Scientist: How does the starting antibody Fv sit on its target, a metallopeptidase family protein from a Clostridiaceae bacterium?

Target: MSFPDYETIQEWLGEELEALPEAFFEGLNLGVVLMETIQYHEKSRPESPLFILGQYQRSGIGAQIVIYYGSFRAAYRGYSEERIREELRGTLRHEFRHHMEIRSGFRDLEEEDAYYLAKYEERFREHE

Starting design: VH: EVQLLESGGGLVQPGGSLRLSCAASGFTVNNTNMNWVRQAPGKGLEWVSSIPALGIKKYYADSVKGRFTISRDNSKNTLYLQMNSLRAEDTAVYYCAGVNTEEEEWVWGQGTTVTVSS VL: DIQMTQSPSSLSASVGDRVTITCRSSQRIFEYLNWYQQKPGKAPKLLIFVVDELASGVPSRFRGSGSETDFTLTISGLQPEDSATYYCQQMKRMPWTFGGGTKVEIK

The predicted pose of the binder on its target:
């Protein structure tokens, strides 16, 4: 099947995370993880599956971002590597936005961090 | 049953080296942030090092940066702390700590004792 | 690094007393503060996370409060088993520094 293996996706996500400002990770004590499983949306149907690609989780032990390898493979099998990397970045951006919003909104962000978030999101808008 | 078990502590001379191990059971070290925390005799807790679940960046307290290296071996489900150029002030009980996401709990090991003296 | 200042360093109180321990950070850490309990010869135990959320199995006599830079741990109705050293820890950013600890003794 035409889709990068788990280790390749892990490497690509690691590179994307290394490129983010450290301020993005404040309060994200459980970090970012790549799960091998497929995660289905609660409204998913067998004949027309809906995949959850990523999820921001806040629990009684901390905050975590989860990326689902199985969901990406199911959704983007046969896509180019460039397109798959774009979707990984987009998913990651979306989950980090949830994290930042939960952290008491933009008023509490350092001025420099707000600038970098805006520039990061601008890059993805140009490719939509 | 979730458990973290440290080993590899002992008596070592200043300038020596030790490698601590932290074997996990009941959860995997690959899918969570793992940490080393130490406590010198009669003193408080001090964070030493962290390794993220994903990504290559490793984190160290300034007091150990350049001397200690955190790592993990996914095939053995084990976290390591390589300690080089040991000093008397590194004498402490060393704990590993991580998260069991299934049970939503922090897990601490029992600790392993490192003594650095002439 | 974010410095965490705990006070008092020790206290002595009677069973049934209300005990308050304070923790102050050198910069804003918002809600990213944990409390740990440690008994002699044992590993630390998470007591409270994100300022005021009790960890599993922790009695309701423990209560956390505070915001930004000033935080408190309150024990209402002190029990003999609460004799321990208590630590705060900031979780805003690495290094995840601890307070110096507060030793609580029963009279």
């Amino acid at each position: 099947m035409s889709f990068p293996d788990y280790e390749t996706i892990q490497e690509w996500l690691g590179e994307e995370l290394e490129a983010l400002p450290e301020a993005f990770f404040e309060g994200l004590n459980l970090g970012v993880v790549l799960m091998e499983t497929i995660q289905y949306h609660e409204k998913s149907r067998p004949e027309s599956p809906l995949f959850i690609l990523g999820q921001y989780q806040r629990s009684g032990i901390g905050a975590q971002i989860v990326i689902y390898y199985g969901s990406f493979r199911a959704a983007y099998r046969g896509y180019s590597e460039e397109r798959i990397r774009e979707e990984l970045r987009g998913t990651l951006r979306h989950e980090f936005r949830h994290h930042m919003e939960i952290r008491s909104g933009f008023r509490d962000l350092e001025e420099e961090d707000a600038y970098y978030l805006a520039k990061y999101e601008e890059r993805f808008r140009e490719h939509e | 049953e979730v458990q973290l078990l440290e080993s590899g502590g002992g008596l070592v001379q200043p300038g020596g080296s030790l490698r601590l191990s932290c074997a996990a059971s009941g959860f995997t070290v690959n899918n969570t942030n793992m940490n080393w925390v130490r406590q010198a005799p009669g003193k408080g807790l001090e964070w030493v090092s962290s390794i993220p679940a994903l990504g290559i960046k490793k984190y160290y307290a300034d007091s150990v940066k350049g001397r200690f290296t955190i790592s993990r071996d996914n095939s053995k489900n084990t976290l390591y702390l390589q300690m080089n150029s040991l000093r008397a002030e590194d004498t402490a009980v060393y704990y590993c700590a991580g998260v069991n996401t299934e049970e939503e709990e922090w897990v601490w090991g029992q600790g392993t004792t490192v003594t650095v003296s002439s | 690094d974010i410095q965490m200042t705990q006070s008092p360093s020790s206290l002595s109180a009677s069973v049934g007393d209300r005990v308050t321990i304070t923790c102050r950070s050198s910069q804003r850490i918002f809600e990213y503060l944990n409390w740990y309990q440690q008994k002699p010869g044992k590993a630390p135990k998470l007591l409270i996370f994100v300022v005021d959320e009790l960890a599993s199995g922790v009695p309701s006599r423990f209560r956390g409060s505070g915001s930004e830079t000033d935080f408190t741990l309150t024990i209402s109705g002190l029990q003999p088993e609460d004799s321990a050293t208590y630590y705060c820890q900031q979780m805003k950013r690495m290094p995840w520094t601890f307070g110096g600890g507060t030793k609580v003794e029963i009279k």

Colleague: The structures and binding outcomes here are all computed, not measured. Numbering is sequential along each chain, and residues without a VH or VL label are the target's. VH L54 lies between a target helix and the V32–L34 strand. VH CDR3 and VL F49 surround I61, while VL CDR3 meets the E26–N29 loop.

Scientist: VH K57 bonds to E18 and pairs with E22, and VL K92 rests against E26. What do VH K57L and VL K92F do to binding?

Colleague: Predicted binding is about unaltered, so neither is kept. Leucine touches E18 but loses the salt bridge, while phenylalanine covers E26 and G27. A loss and a gain may cancel.

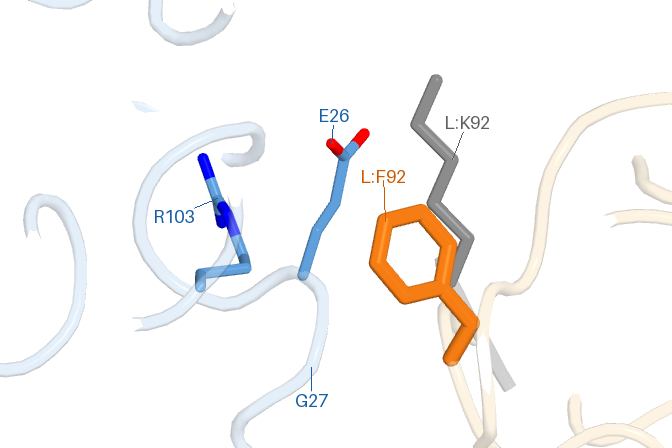
VL K92F near E26, G27 and R103, with the old side chain gray, the new one orange and target residues blue. In every panel, a dashed line is a polar contact in that particular model; a bond that most other predictions lack is treated as absent in the text.

Scientist: VH N31 grazes V33 and M35, and VH L54 nestles against L13, L17 and the strand. Does VH N31Y with VH L54D match, exceed or fall short of the start?

Colleague: It falls far short in predicted binding, with no reliable pose. Burying a charged aspartate among hydrophobic residues is the likeliest cost.

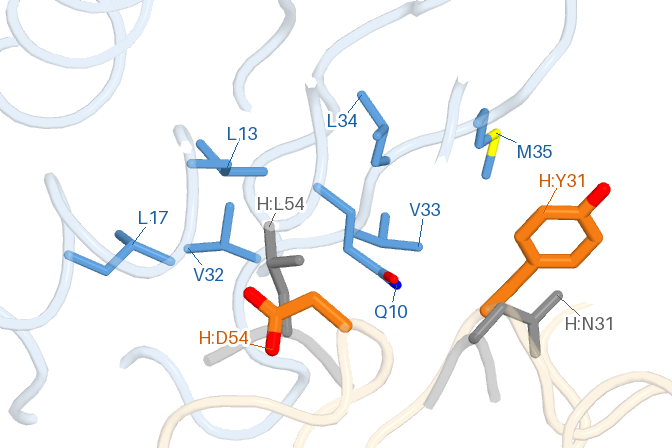
VH L54D and VH N31Y with L13, L17 and V32–M35.

Scientist: Take VH L54F in that same patch, plus VH E105Q, where the glutamate just brushes I61. Better, worse or equivalent?

Colleague: A far worse predicted binder, whose placement is uncertain. Phenylalanine is hydrophobic but may be too bulky here, though the glutamine could also contribute.

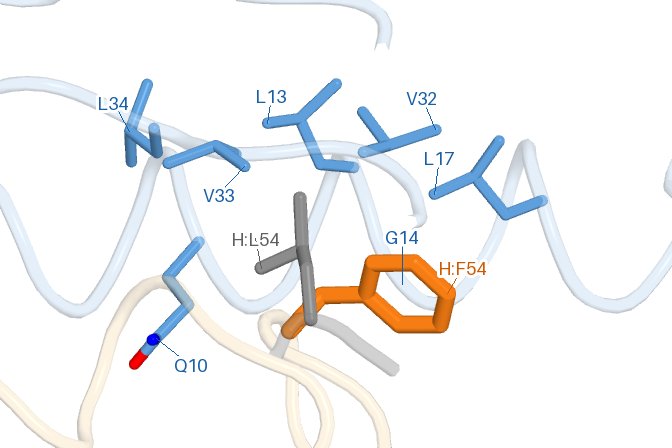
VH L54F with L13, L17 and V32–L34.

Scientist: VH N100 has no steady contact, and framework residue VL F49 lies against G60 and I61. Is a variant with VH N100F and VL F49L stronger or weaker?

Colleague: Weaker, as modelled, with no trustworthy pose to explain why. Leucine may cover that loop less well than a flat ring.

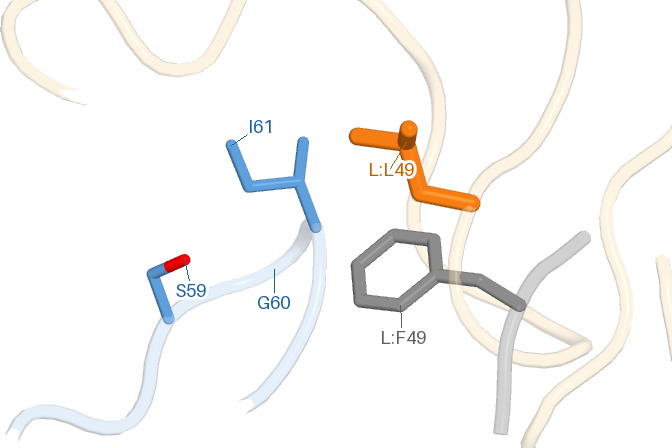
VL F49L with S59, G60 and I61.

Scientist: What follows from VH K57Y, replacing the partner of E18 and E22, together with VL Y32H, replacing a ring that rests on G27?

Colleague: Greatly reduced predicted binding, and no dependable pose. Losing the lysine was tolerated earlier, so I suspect the bulky new tyrosine or the smaller, polar histidine.

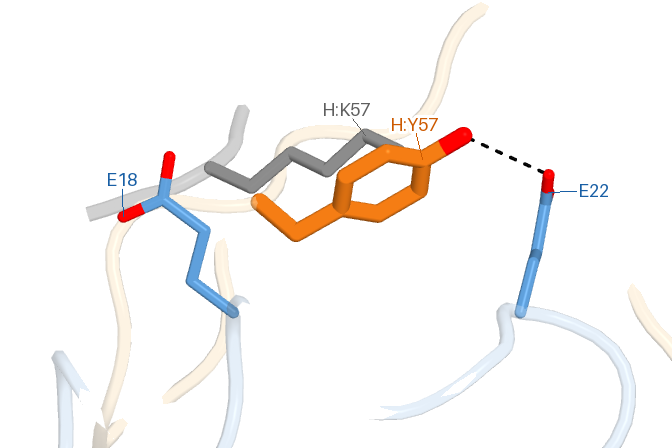
VH K57Y with E18 and E22.

Scientist: VH N31H and VH L54V revisit the faint contact with V33 and M35 and the hydrophobic patch. Does this variant retain, exceed or trail the starting binding?

Colleague: It is predicted to exceed it, and becomes the best design so far. Histidine lies against V33 and M35 and hydrogen-bonds to E36. Valine keeps most of leucine's contacts, including the backbone bond to V32. Either the added contacts or a more compact fit could be responsible.

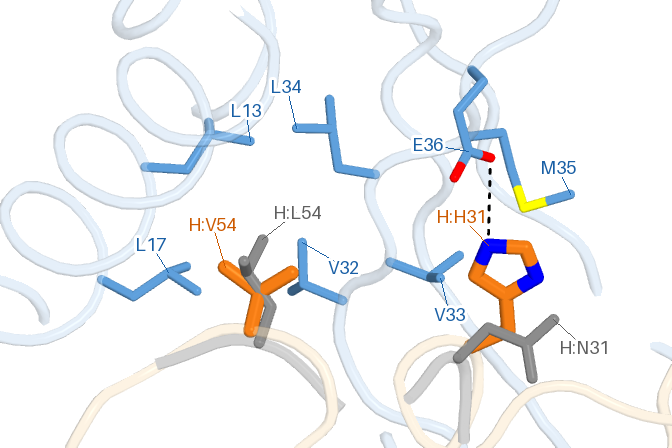
VH L54V and VH N31H with L13, L17 and V32–E36.

Scientist: In that design, VH T101 skims I61 and Q64, and VL K92 forms a salt bridge with E26. How do you rate VH T101V with VL K92F?

Colleague: A better predicted binder, so both carry forward. Valine still makes only glancing contacts. Phenylalanine gives up the salt bridge but covers E26 and G27, keeping the backbone bond to G27. A ring plausibly suits the surface that glycine leaves exposed, though its effect isn't isolated.

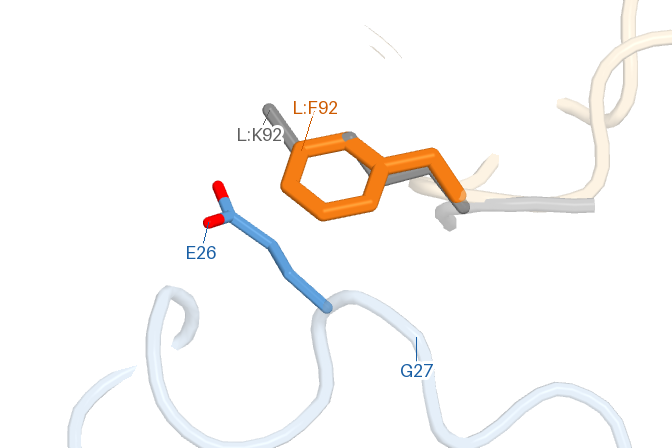
VL K92F with E26 and G27.

Scientist: VH G55 hardly reaches G14 and L17, while VL R93 forms a salt bridge with E26. Do VH G55A and VL R93A make a stronger or weaker binder than the best design so far?

Colleague: A weaker one, by prediction. VL A93 scarcely reaches E26, VH A55 has no steady contact, and VH V54 loses L34. The missing salt bridge probably matters, and the VH loop may need glycine's flexibility.

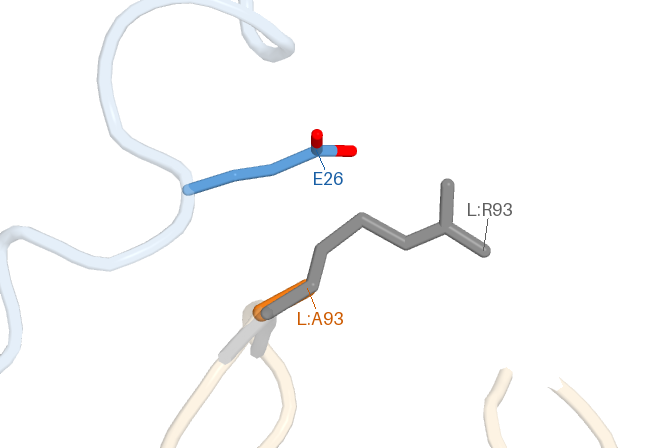
VL R93A with E26.

Scientist: And what is the consequence of replacing that same glycine and E26-bound arginine through VH G55V and VL R93E?

Colleague: Computed binding drops sharply. Glutamate puts a negative charge beside E26, likely turning attraction into repulsion. VH V55 only grazes G14, and VH V54 again loses L34, although VH I56 gains contacts with L17 and F25.

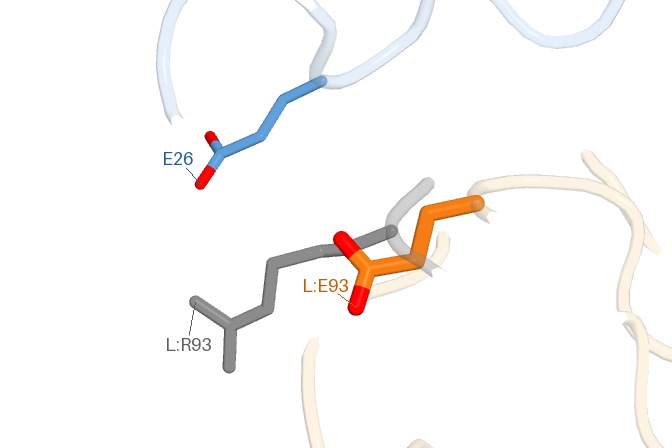
VL R93E with E26.

Scientist: VH V54 occupies the hydrophobic patch, and VH V99 touches L30 and I61. Does VH V54T with VH V99I equal, surpass or fall short of the best design so far?

Colleague: It falls short in the predictions. Threonine hydrogen-bonds to the backbone of V32 and L34 but loses packing against that strand, and isoleucine loses I61. The polar bonds apparently don't repay the lost hydrophobic contact.

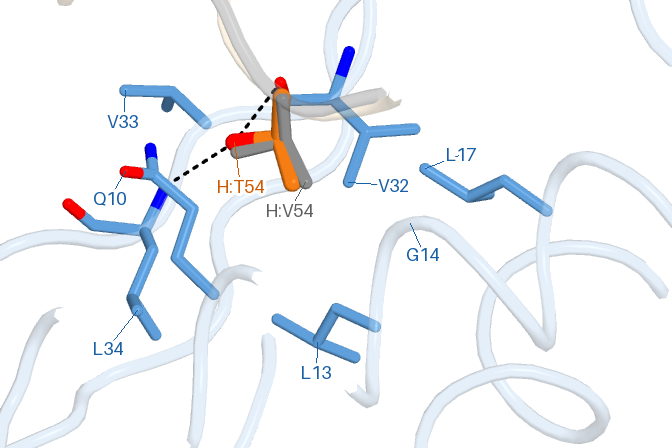
VH V54T with L13, L17 and V32–L34.

Scientist: VL E31 pairs with R58, and VL F92 covers E26 and G27. Is VL E31Y with VL F92K better, worse or equivalent?

Colleague: Far worse in predicted binding. Tyrosine only brushes R58, lysine keeps the backbone bond but no longer covers G27, and VH V54 loses L34. Removing both a charge pair and the ring's packing probably compounds the cost.

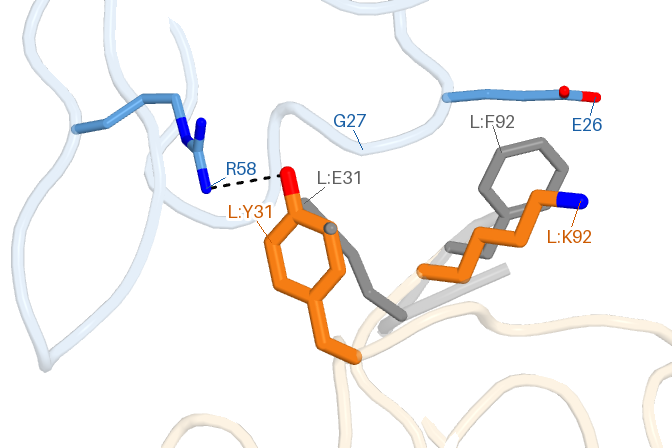
VL F92K and VL E31Y with E26, G27 and R58.

Scientist: VH V101 lightly touches L30, I61 and Q64, and VL R93 pairs with E26. Which describes VH V101S with VL R93H, stronger or weaker?

Colleague: Weaker, as computed. Serine only skims Q64. Histidine touches and hydrogen-bonds to E26, but is mostly neutral and probably cannot replace arginine's charge.

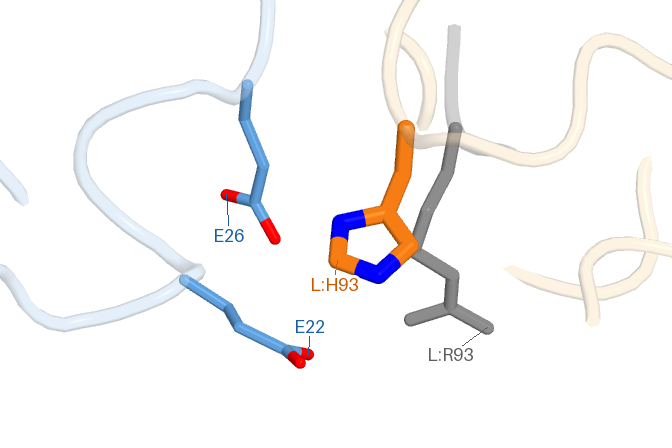
VL R93H with E22 and E26.

Scientist: What happens with VH V54S and VL R93G, replacing the valine against L13, L17 and the strand, and the arginine at E26?

Colleague: Predicted binding is reduced. Serine adds a hydrogen bond to the V32 backbone but packs against only L13 and V32, and glycine lets go of E26. Both losses plausibly contribute.

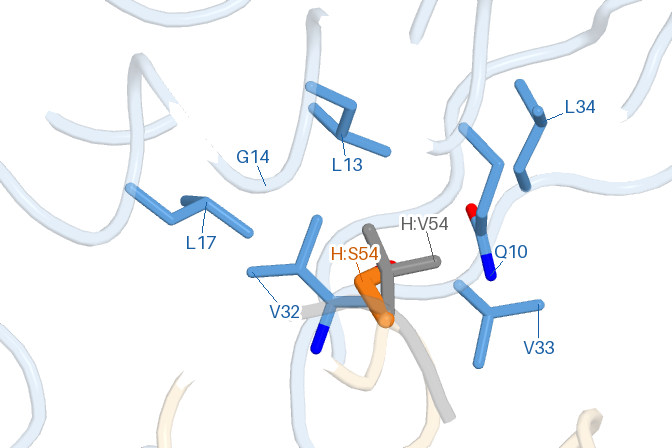
VH V54S with L13, L17 and V32–L34.

Scientist: VH N33 hydrogen-bonds to the N29 backbone, and VL E31 pairs with R58. Where do VH N33E and VL E31S stand against the best design so far?

Colleague: They fall short of its predicted binding. Neither new residue holds a steady contact. VL F30 gains one with R107, which seems too little to replace the polar interactions.

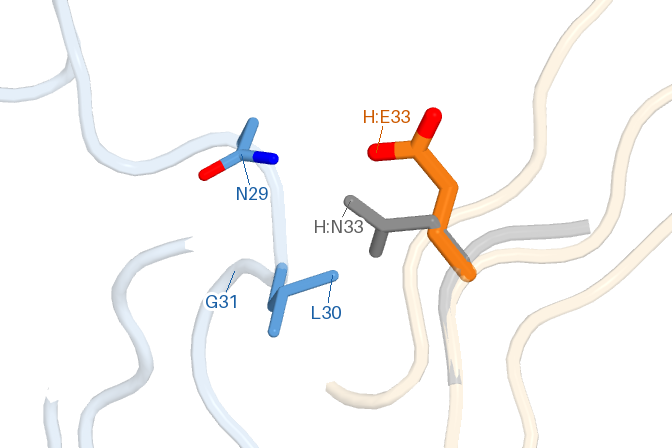
VH N33E with N29, L30 and G31.

Scientist: VL M91 rests against N29, whose backbone bonds to VH N33. Is VH N33P with VL M91I a better, worse or equivalent binder?

Colleague: A better one, by prediction, and both are kept. Proline trades the hydrogen bond for packing against L30, while isoleucine stays on N29. VH H31 exchanges its E36 bond for a backbone hydrogen bond to Q64. Nonpolar contact or a stiffer loop may help, but the substitutions can't be separated.

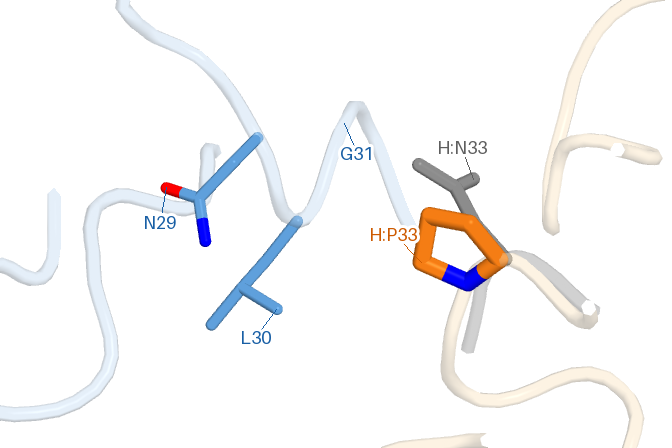
VH N33P with N29, L30 and G31.

Scientist: Which design is best overall?

Colleague: The one carrying VH N31H, VH N33P, VH L54V, VH T101V, VL M91I and VL K92F. It is predicted to bind far better than the start, with a confidently modelled interface.

Final design: VH: EVQLLESGGGLVQPGGSLRLSCAASGFTVNHTPMNWVRQAPGKGLEWVSSIPAVGIKKYYADSVKGRFTISRDNSKNTLYLQMNSLRAEDTAVYYCAGVNVEEEEWVWGQGTTVTVSS VL: DIQMTQSPSSLSASVGDRVTITCRSSQRIFEYLNWYQQKPGKAPKLLIFVVDELASGVPSRFRGSGSETDFTLTISGLQPEDSATYYCQQIFRMPWTFGGGTKVEIK

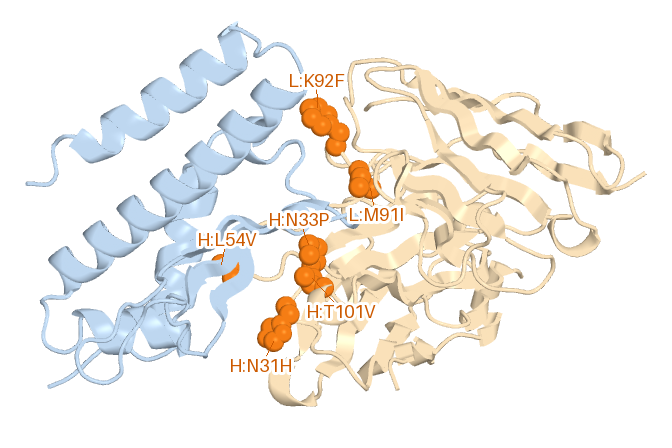
The final complex, with the target pale blue, the binder pale orange and side chains that differ from the start as orange spheres.

Scientist: So what does this target want from a binder?

Colleague: The predictions favor a compact hydrophobic residue at VH 54, between helix and strand, with histidine at VH 31 over V33 and M35. Along the E26–L30 loop, they favor phenylalanine at VL 92, arginine at VL 93, isoleucine at VL 91 and proline at VH 33. VH V99 and VL F49 hold I61, and an acidic VL 31 pairs with R58 or, in the final design, R107.

They disfavor charged, polar or aromatic residues at VH 54, replacing VH G55, and removing the positive charge at VL 93, especially by reversing it. Because the substitutions come in pairs, each single-position preference remains an inference.